Antibody variants against the death-on-curing protein

A tyrosine on one helix of the death-on-curing protein from Actinomycetes marks the site studied here. Its ring offers a surface to pack against, and its hydroxyl can form hydrogen bonds. The binder is an antibody Fv with a heavy and a light chain. All structures and binding outcomes that follow are computational predictions, not laboratory measurements.

Target sequence: MTEYLDRDDVLVAGAAGVGVEFRVADYGLLDAAVARPQATAFGVDAYPDLFTKAAALLQFLVRNHALVDGNKRTAWAAAWTFLYLNGVELDPDVDVDDAENFINSVVTEGDSQLSELAPELRAFSSE

Starting antibody: VH: QVQLVQSGAEVKKPGASVKVSCKASGYTHTLYQINWVRQATGQGLEWMGGMLVKKGRTGYAQKFQGRVTMTTNTAISTAYMELSSLRSEDTAVYYCVRELYLPDGFIFYNAEVPWGQGTLVTVSS VL: QSVLTQPPSASGTPGQRVTISCSGSSSNIRLVGLSWYQQLPGTAPKLLIYSGSNRPSGVPDRFSGSKSGTSASLAIGGLQSEDEADYYCAAVESSLNPKIVFGGGTRLTVL

The two are predicted to dock like this:
Amino acid sequence: MTEYLDRDDVLVAGAAGVGVEFRVADYGLLDAAVARPQATAFGVDAYPDLFTKAAALLQFLVRNHALVDGNKRTAWAAAWTFLYLNGVELDPDVDVDDAENFINSVVTEGDSQLSELAPELRAFSSE
Amino acid sequence: QVQLVQSGAEVKKPGASVKVSCKASGYTHTLYQINWVRQATGQGLEWMGGMLVKKGRTGYAQKFQGRVTMTTNTAISTAYMELSSLRSEDTAVYYCVRELYLPDGFIFYNAEVPWGQGTLVTVSS
Amino acid sequence: QSVLTQPPSASGTPGQRVTISCSGSSSNIRLVGLSWYQQLPGTAPKLLIYSGSNRPSGVPDRFSGSKSGTSASLAIGGLQSEDEADYYCAAVESSLNPKIVFGGGTRLTVL
Repeated sequence: MTEYLDRDDVLVAGAAGVGVEFRVADYGLLDAAVARPQATAFGVDAYPDLFTKAAALLQFLVRNHALVDGNKRTAWAAAWTFLYLNGVELDPDVDVDDAENFINSVVTEGDSQLSELAPELRAFSSE
Repeated sequence: QVQLVQSGAEVKKPGASVKVSCKASGYTHTLYQINWVRQATGQGLEWMGGMLVKKGRTGYAQKFQGRVTMTTNTAISTAYMELSSLRSEDTAVYYCVRELYLPDGFIFYNAEVPWGQGTLVTVSS
Repeated sequence: QSVLTQPPSASGTPGQRVTISCSGSSSNIRLVGLSWYQQLPGTAPKLLIYSGSNRPSGVPDRFSGSKSGTSASLAIGGLQSEDEADYYCAAVESSLNPKIVFGGGTRLTVL
């Protein structure tokens, strides 16, 4: 059974990554991000697998400024916390520049498909 | 600053069980992990196991598998470690440690790792 | 046996710099979440270094850590008599299940 993050989970993960400057700008957007991985359409999961769910969460947080600062860092932290809770390990040797380039591409690429983002996110796992 | 306060020293006979408590001075979010580490006199630190509070997910060191149970009561910010079938070599100081162990990467790190004061458990006939 | 190897002892005189090593005993150990702890006699361990080289608030800057591959090092500059303690490295074997590995410890004597 998939373990989902709630609002407080995202706040804890984001605060760990961002530090003392961590502040919420819009709780409505934060709650929308939190709910996104569980979204359904006509009773069917909108995002059926773990990496698509994680990518949906990450994309929303990167693009919608729920936080005053640190939206990218929180998006990365939340996505990998979700994956970690569901048995997926981030590669401990992750290349920081590759991760940064990926996150920046999510900001600048339009509404590109989660079908493209999910495999890219998976590539950072240690599987 | 979060402080972890453990229950007092215990004296037990071989074959008995002990349950050590560890109370945090403030709320411990469910993404934190509570680890238990012991240290026999004059020896090094030995990880016994840990628990991710959110899932109740436990990991026990192979040496203690089948003898140790770790639980929490989040309403009172208290973690417990119970060790059964005690032997004389279980005589040690038992510590609780609170950690936020997320994936190690450019975003995740844990700067605050409070330890309890330790609980001496003596097992003697 | 421990998968993290430390020298059992180290020594120095006040004002000197001392380095304590920590290395994986297996090629598969990555020193994930590498940390260093100081244990003064009769007390619980205290975090000195986390994530290889970061120093928590309140730890003097004369304590520094480094990590390369499966090896790590704690350096203590400007050695003081109160630095006499046991020092432990620790790492996470896998982040999926909380499994912490401690080094065997290094007893530092200040002469």

Residues are numbered sequentially along each chain, not by an antibody scheme. Heavy and light residues belong to the binder. The tyrosine is target Tyr84, and around it lie nonpolar residues such as Val12, Trp76 and Leu85 and acidic ones such as Glu3, Asp9 and Glu89. Each mutant is compared with the parent, the best design so far.

The first mutant carries heavy R57L in CDR-H2, where the arginine hydrogen-bonds to target Tyr84. Predicted affinity decreases sharply. No reliable binding arrangement emerges, so the leucine's contacts are unknown. The likely cost is the loss of a long, flexible side chain able to reach the target with a hydrogen bond.

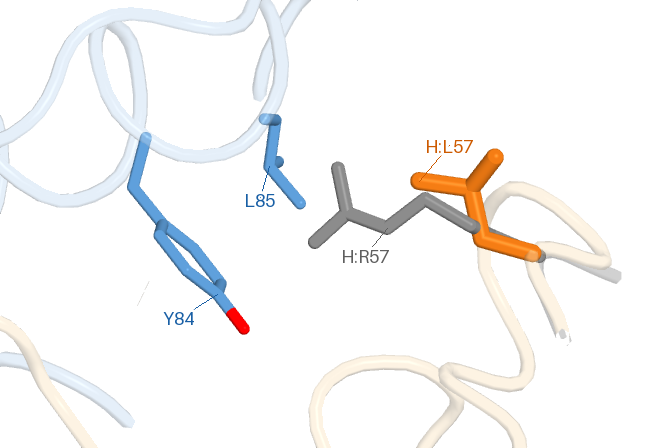
Heavy R57L beside target Tyr84 and Leu85, with the old side chain gray, the new one orange and target residues blue. In every panel, a dashed line is a polar contact in that particular model; the discussion ignores those that don't recur across predictions.

Heavy L52I, in the same loop, alters a leucine that only grazes target Tyr84 and Leu85. Predicted binding is weaker, and the complex cannot be modelled with confidence. Isoleucine is just as hydrophobic but branches closer to the backbone, so shape may be the difficulty.

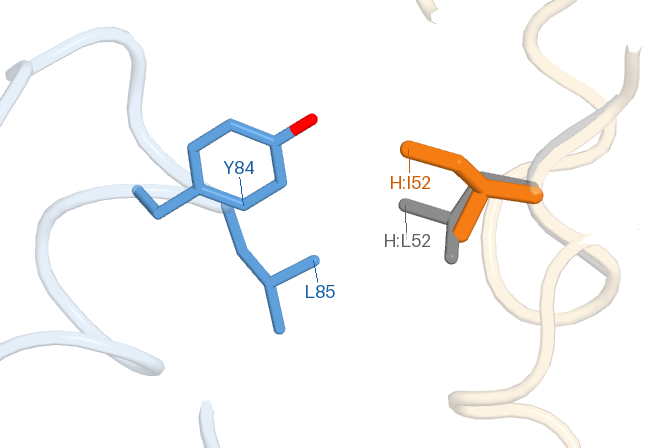
Heavy L52I with target Tyr84 and Leu85.

In CDR-L3, light S95G removes a serine side chain that makes slight contact with target Tyr84 and Glu89. Predicted affinity increases greatly, and this mutant becomes the parent. The glycine's backbone hydrogen-bonds to Glu89. Elsewhere, heavy Arg57 gains a hydrogen bond to the Tyr84 backbone, while heavy Lys55 loses its hold on target Leu85. Glycine's small size and conformational freedom probably let the loop settle closer to the target.

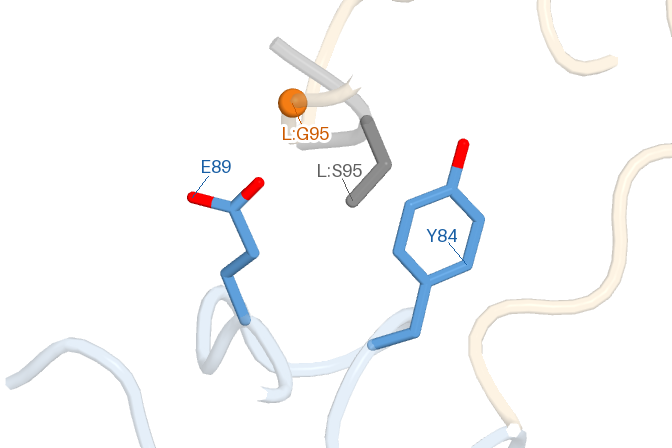
Light S95G with target Tyr84 and Glu89.

The neighboring leucine packs against target Tyr84, Gly87 and Glu89, and light L96R exchanges it for arginine. The result is much weaker predicted binding, with no dependable model of the complex. Although a positive charge might seem suited to Glu89, the position apparently needs a more compact, nonpolar side chain.

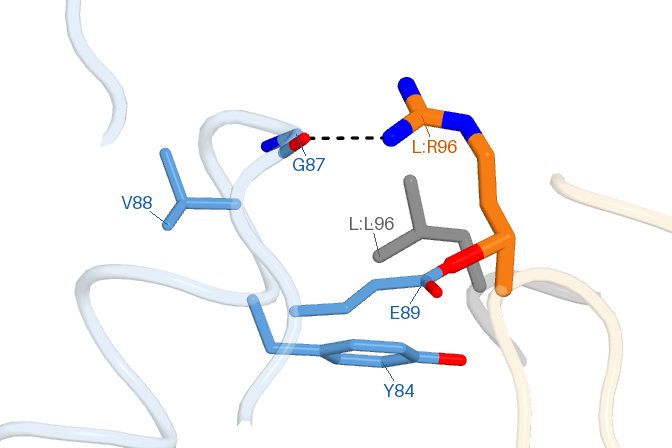
Light L96R with target Tyr84, Gly87, Val88 and Glu89.

Heavy R57Y replaces the arginine that now bonds to the backbone of target Tyr84. Predicted affinity decreases. The new tyrosine merely brushes target Leu85, and although heavy Lys55 regains its Leu85 contacts and light Leu96 adds a backbone hydrogen bond to Tyr84, these do not compensate. Neither leucine nor tyrosine seems able to reproduce arginine's reach and bonding geometry.

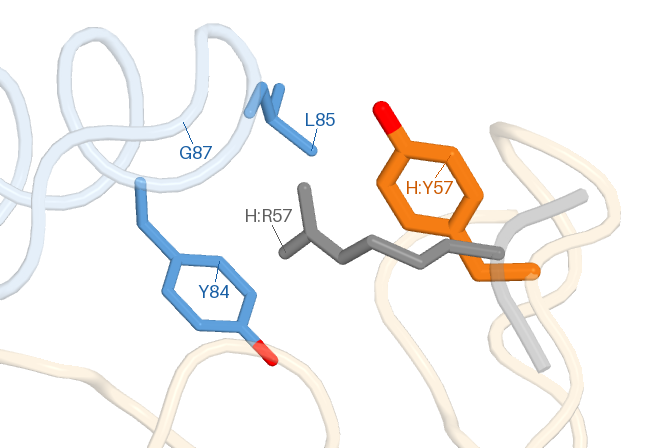
Heavy R57Y with target Tyr84, Leu85 and Gly87.

Heavy Y109W enlarges a CDR-H3 residue that scarcely meets target Ala16. This mutant has weaker predicted binding than the parent. Tryptophan only skims Ala16 and Gly17; heavy Lys55 gains packing on target Leu85, but heavy Arg57 loses its bond to the Tyr84 backbone. The larger ring may shift the antibody without finding useful surface of its own.

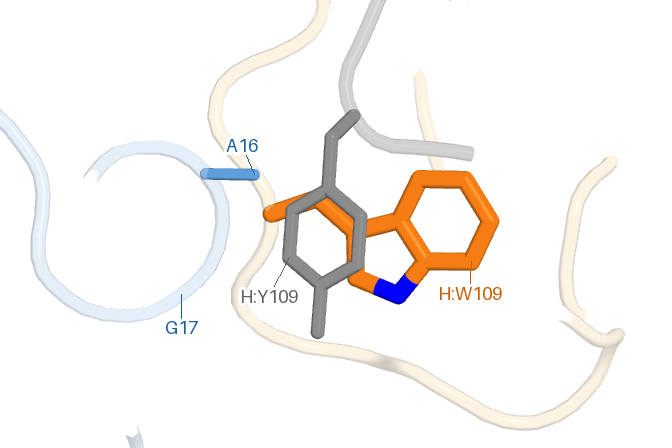
Heavy Y109W with target Ala16 and Gly17.

Heavy K54V changes a CDR-H2 lysine that forms salt bridges with target Glu3 and Asp9 and packs against both, as well as Leu85. A large decrease in predicted affinity follows, and the antibody's placement becomes uncertain. Lysine presumably suits this spot twice over, with a hydrocarbon stem for the leucine and a charged tip for the acids. Valine has neither the length nor the charge.

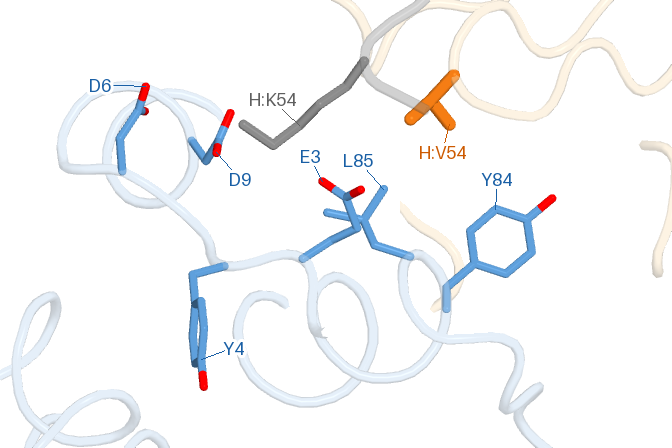
Heavy K54V with target Glu3, Asp6, Asp9 and Leu85.

Light L96Y puts an aromatic ring in place of the leucine lying against target Tyr84, Gly87 and Glu89. Predicted binding is far weaker, and no trustworthy complex is obtained. Arginine and tyrosine differ in charge, but both are larger and more polar than leucine, which suggests a snug, nonpolar fit here.

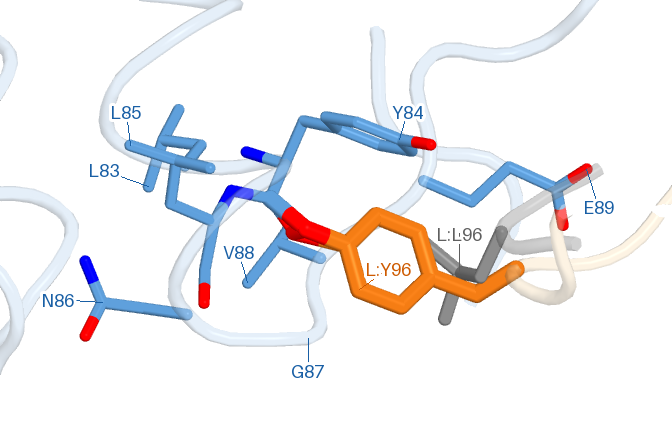
Light L96Y with target Tyr84, Gly87, Val88 and Glu89.

Heavy K55V edits the second CDR-H2 lysine, which in the parent packs only against target Glu3. Predicted affinity increases, so the edit is kept alongside light S95G. Valine retains the Glu3 contact and also packs on target Leu85, while light Leu96 gains a backbone hydrogen bond to Tyr84. Unlike Lys54, this lysine forms no salt bridge, so its charge is probably expendable and a short hydrophobic group better suits Leu85.

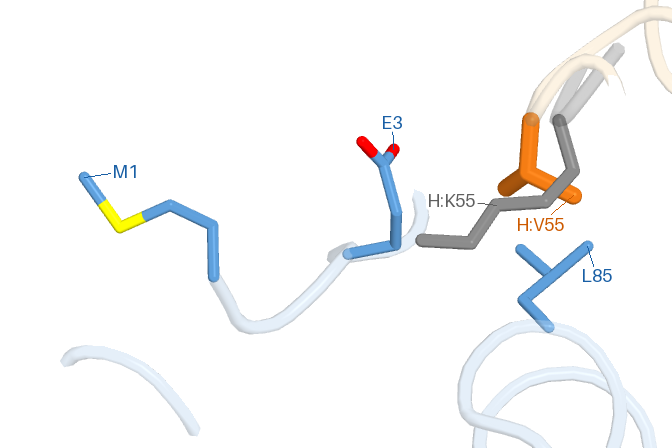
Heavy K55V with target Met1, Glu3 and Leu85.

In CDR-H3, heavy F106I replaces a ring that rests on target Trp76, Val94, Val96 and Ala99. Predicted affinity is essentially unchanged, and the parent stays. Isoleucine makes no lasting contact with the target, so the ring's packing appears to contribute less than its extent would suggest.

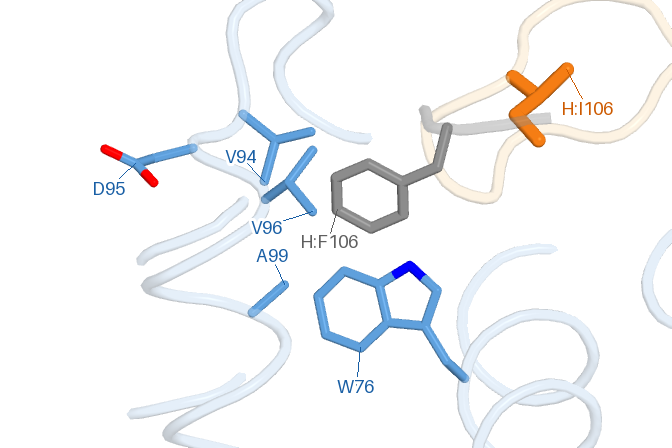
Heavy F106I with target Trp76, Val94, Val96 and Ala99.

Heavy Y27D substitutes aspartate for a CDR-H1 tyrosine that hydrogen-bonds to target Asp8. Predicted binding is about as strong as before, and the edit is not adopted. The aspartate has no consistent target partner. Salt bridges appear from heavy Lys54 to target Asp6 and from light Arg30 to target Glu89, while light Pro98 loses its packing on Tyr84. These changes may offset one another, or the Asp8 bond may matter little.

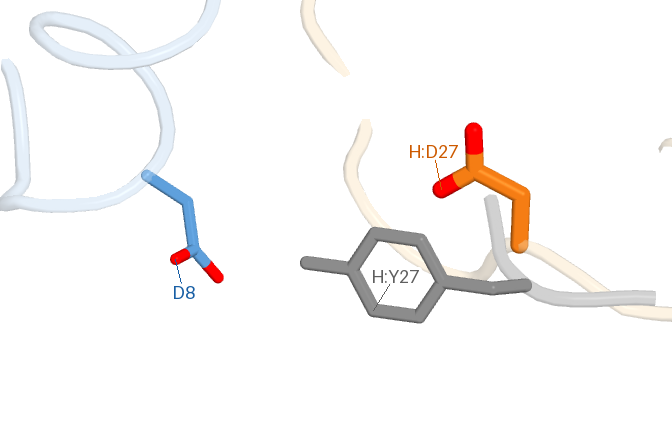
Heavy Y27D with target Asp8.

Light G95S restores serine where the glycine's backbone now hydrogen-bonds to both target Tyr84 and Glu89. Predicted affinity decreases, and glycine is retained. Serine keeps the Glu89 bond but not the one to Tyr84. The reversal supports the inference that even a small side chain hinders this loop's approach.

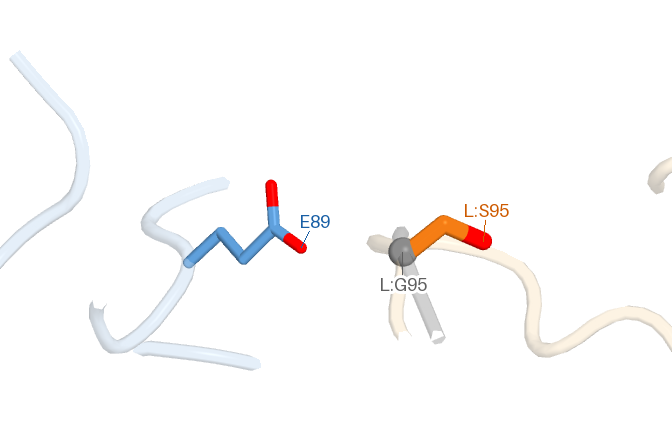
Light G95S with target Glu89.

Heavy F106Y adds a hydroxyl to the ring lying on target Trp76, Val94, Val96 and Ala99. There is no appreciable change in predicted affinity, and phenylalanine remains. Tyrosine packs only on Val96. As with isoleucine, contact shrinks without an evident penalty, pointing to a tolerant position.

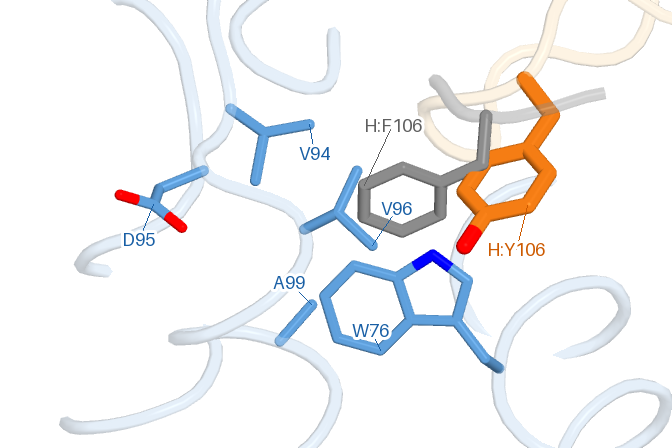
Heavy F106Y with target Trp76, Val94, Val96 and Ala99.

Heavy Q33H edits a CDR-H1 glutamine that hydrogen-bonds to target Tyr84 in the starting design but has no stable target contact in the parent. Predicted binding is stronger, and the edit is kept. Histidine both hydrogen-bonds to Tyr84 and packs against it, although light Pro98 loses its packing there. A rigid polar ring probably holds this pairing more steadily than flexible glutamine.

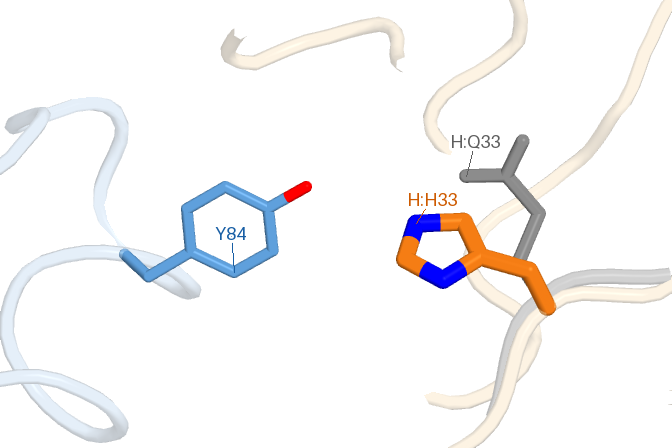
Heavy Q33H with target Tyr84.

This mutant is the best design overall, combining light S95G with heavy K55V and Q33H. Its predicted binding is much stronger than that of the starting antibody, and its interface is modelled with confidence.

Final antibody: VH: QVQLVQSGAEVKKPGASVKVSCKASGYTHTLYHINWVRQATGQGLEWMGGMLVKVGRTGYAQKFQGRVTMTTNTAISTAYMELSSLRSEDTAVYYCVRELYLPDGFIFYNAEVPWGQGTLVTVSS VL: QSVLTQPPSASGTPGQRVTISCSGSSSNIRLVGLSWYQQLPGTAPKLLIYSGSNRPSGVPDRFSGSKSGTSASLAIGGLQSEDEADYYCAAVESGLNPKIVFGGGTRLTVL

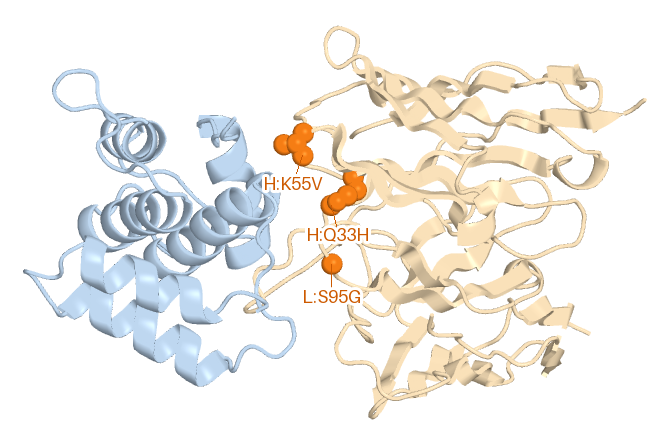
The whole final complex, with the target pale blue, the binder pale orange and side chains that differ from the start shown as orange spheres.

The predictions favor a binder that surrounds target Tyr84 and the loop following it. That means a polar ring such as histidine at heavy 33, arginine at heavy 57 to reach the Tyr84 backbone, glycine at light 95 for close backbone bonding, and leucine at light 96 for packing. Around target Leu85 they favor leucine at heavy 52 and valine at heavy 55, with lysine at heavy 54 spanning the nonpolar surface and acidic Asp9. Heavy Leu31, Leu100 and Leu102 cover the helix bearing target Val12 and Ala13, and light Arg30 pairs with Glu89, though these positions are untested. Heavy 27 and 106 tolerate the substitutions tried.

The edits to avoid, by the same predictions, are those that remove the charged, long side chains at heavy 54 and 57, put larger polar groups at light 96, restore serine at light 95, move the branch at heavy 52 or enlarge the ring at heavy 109.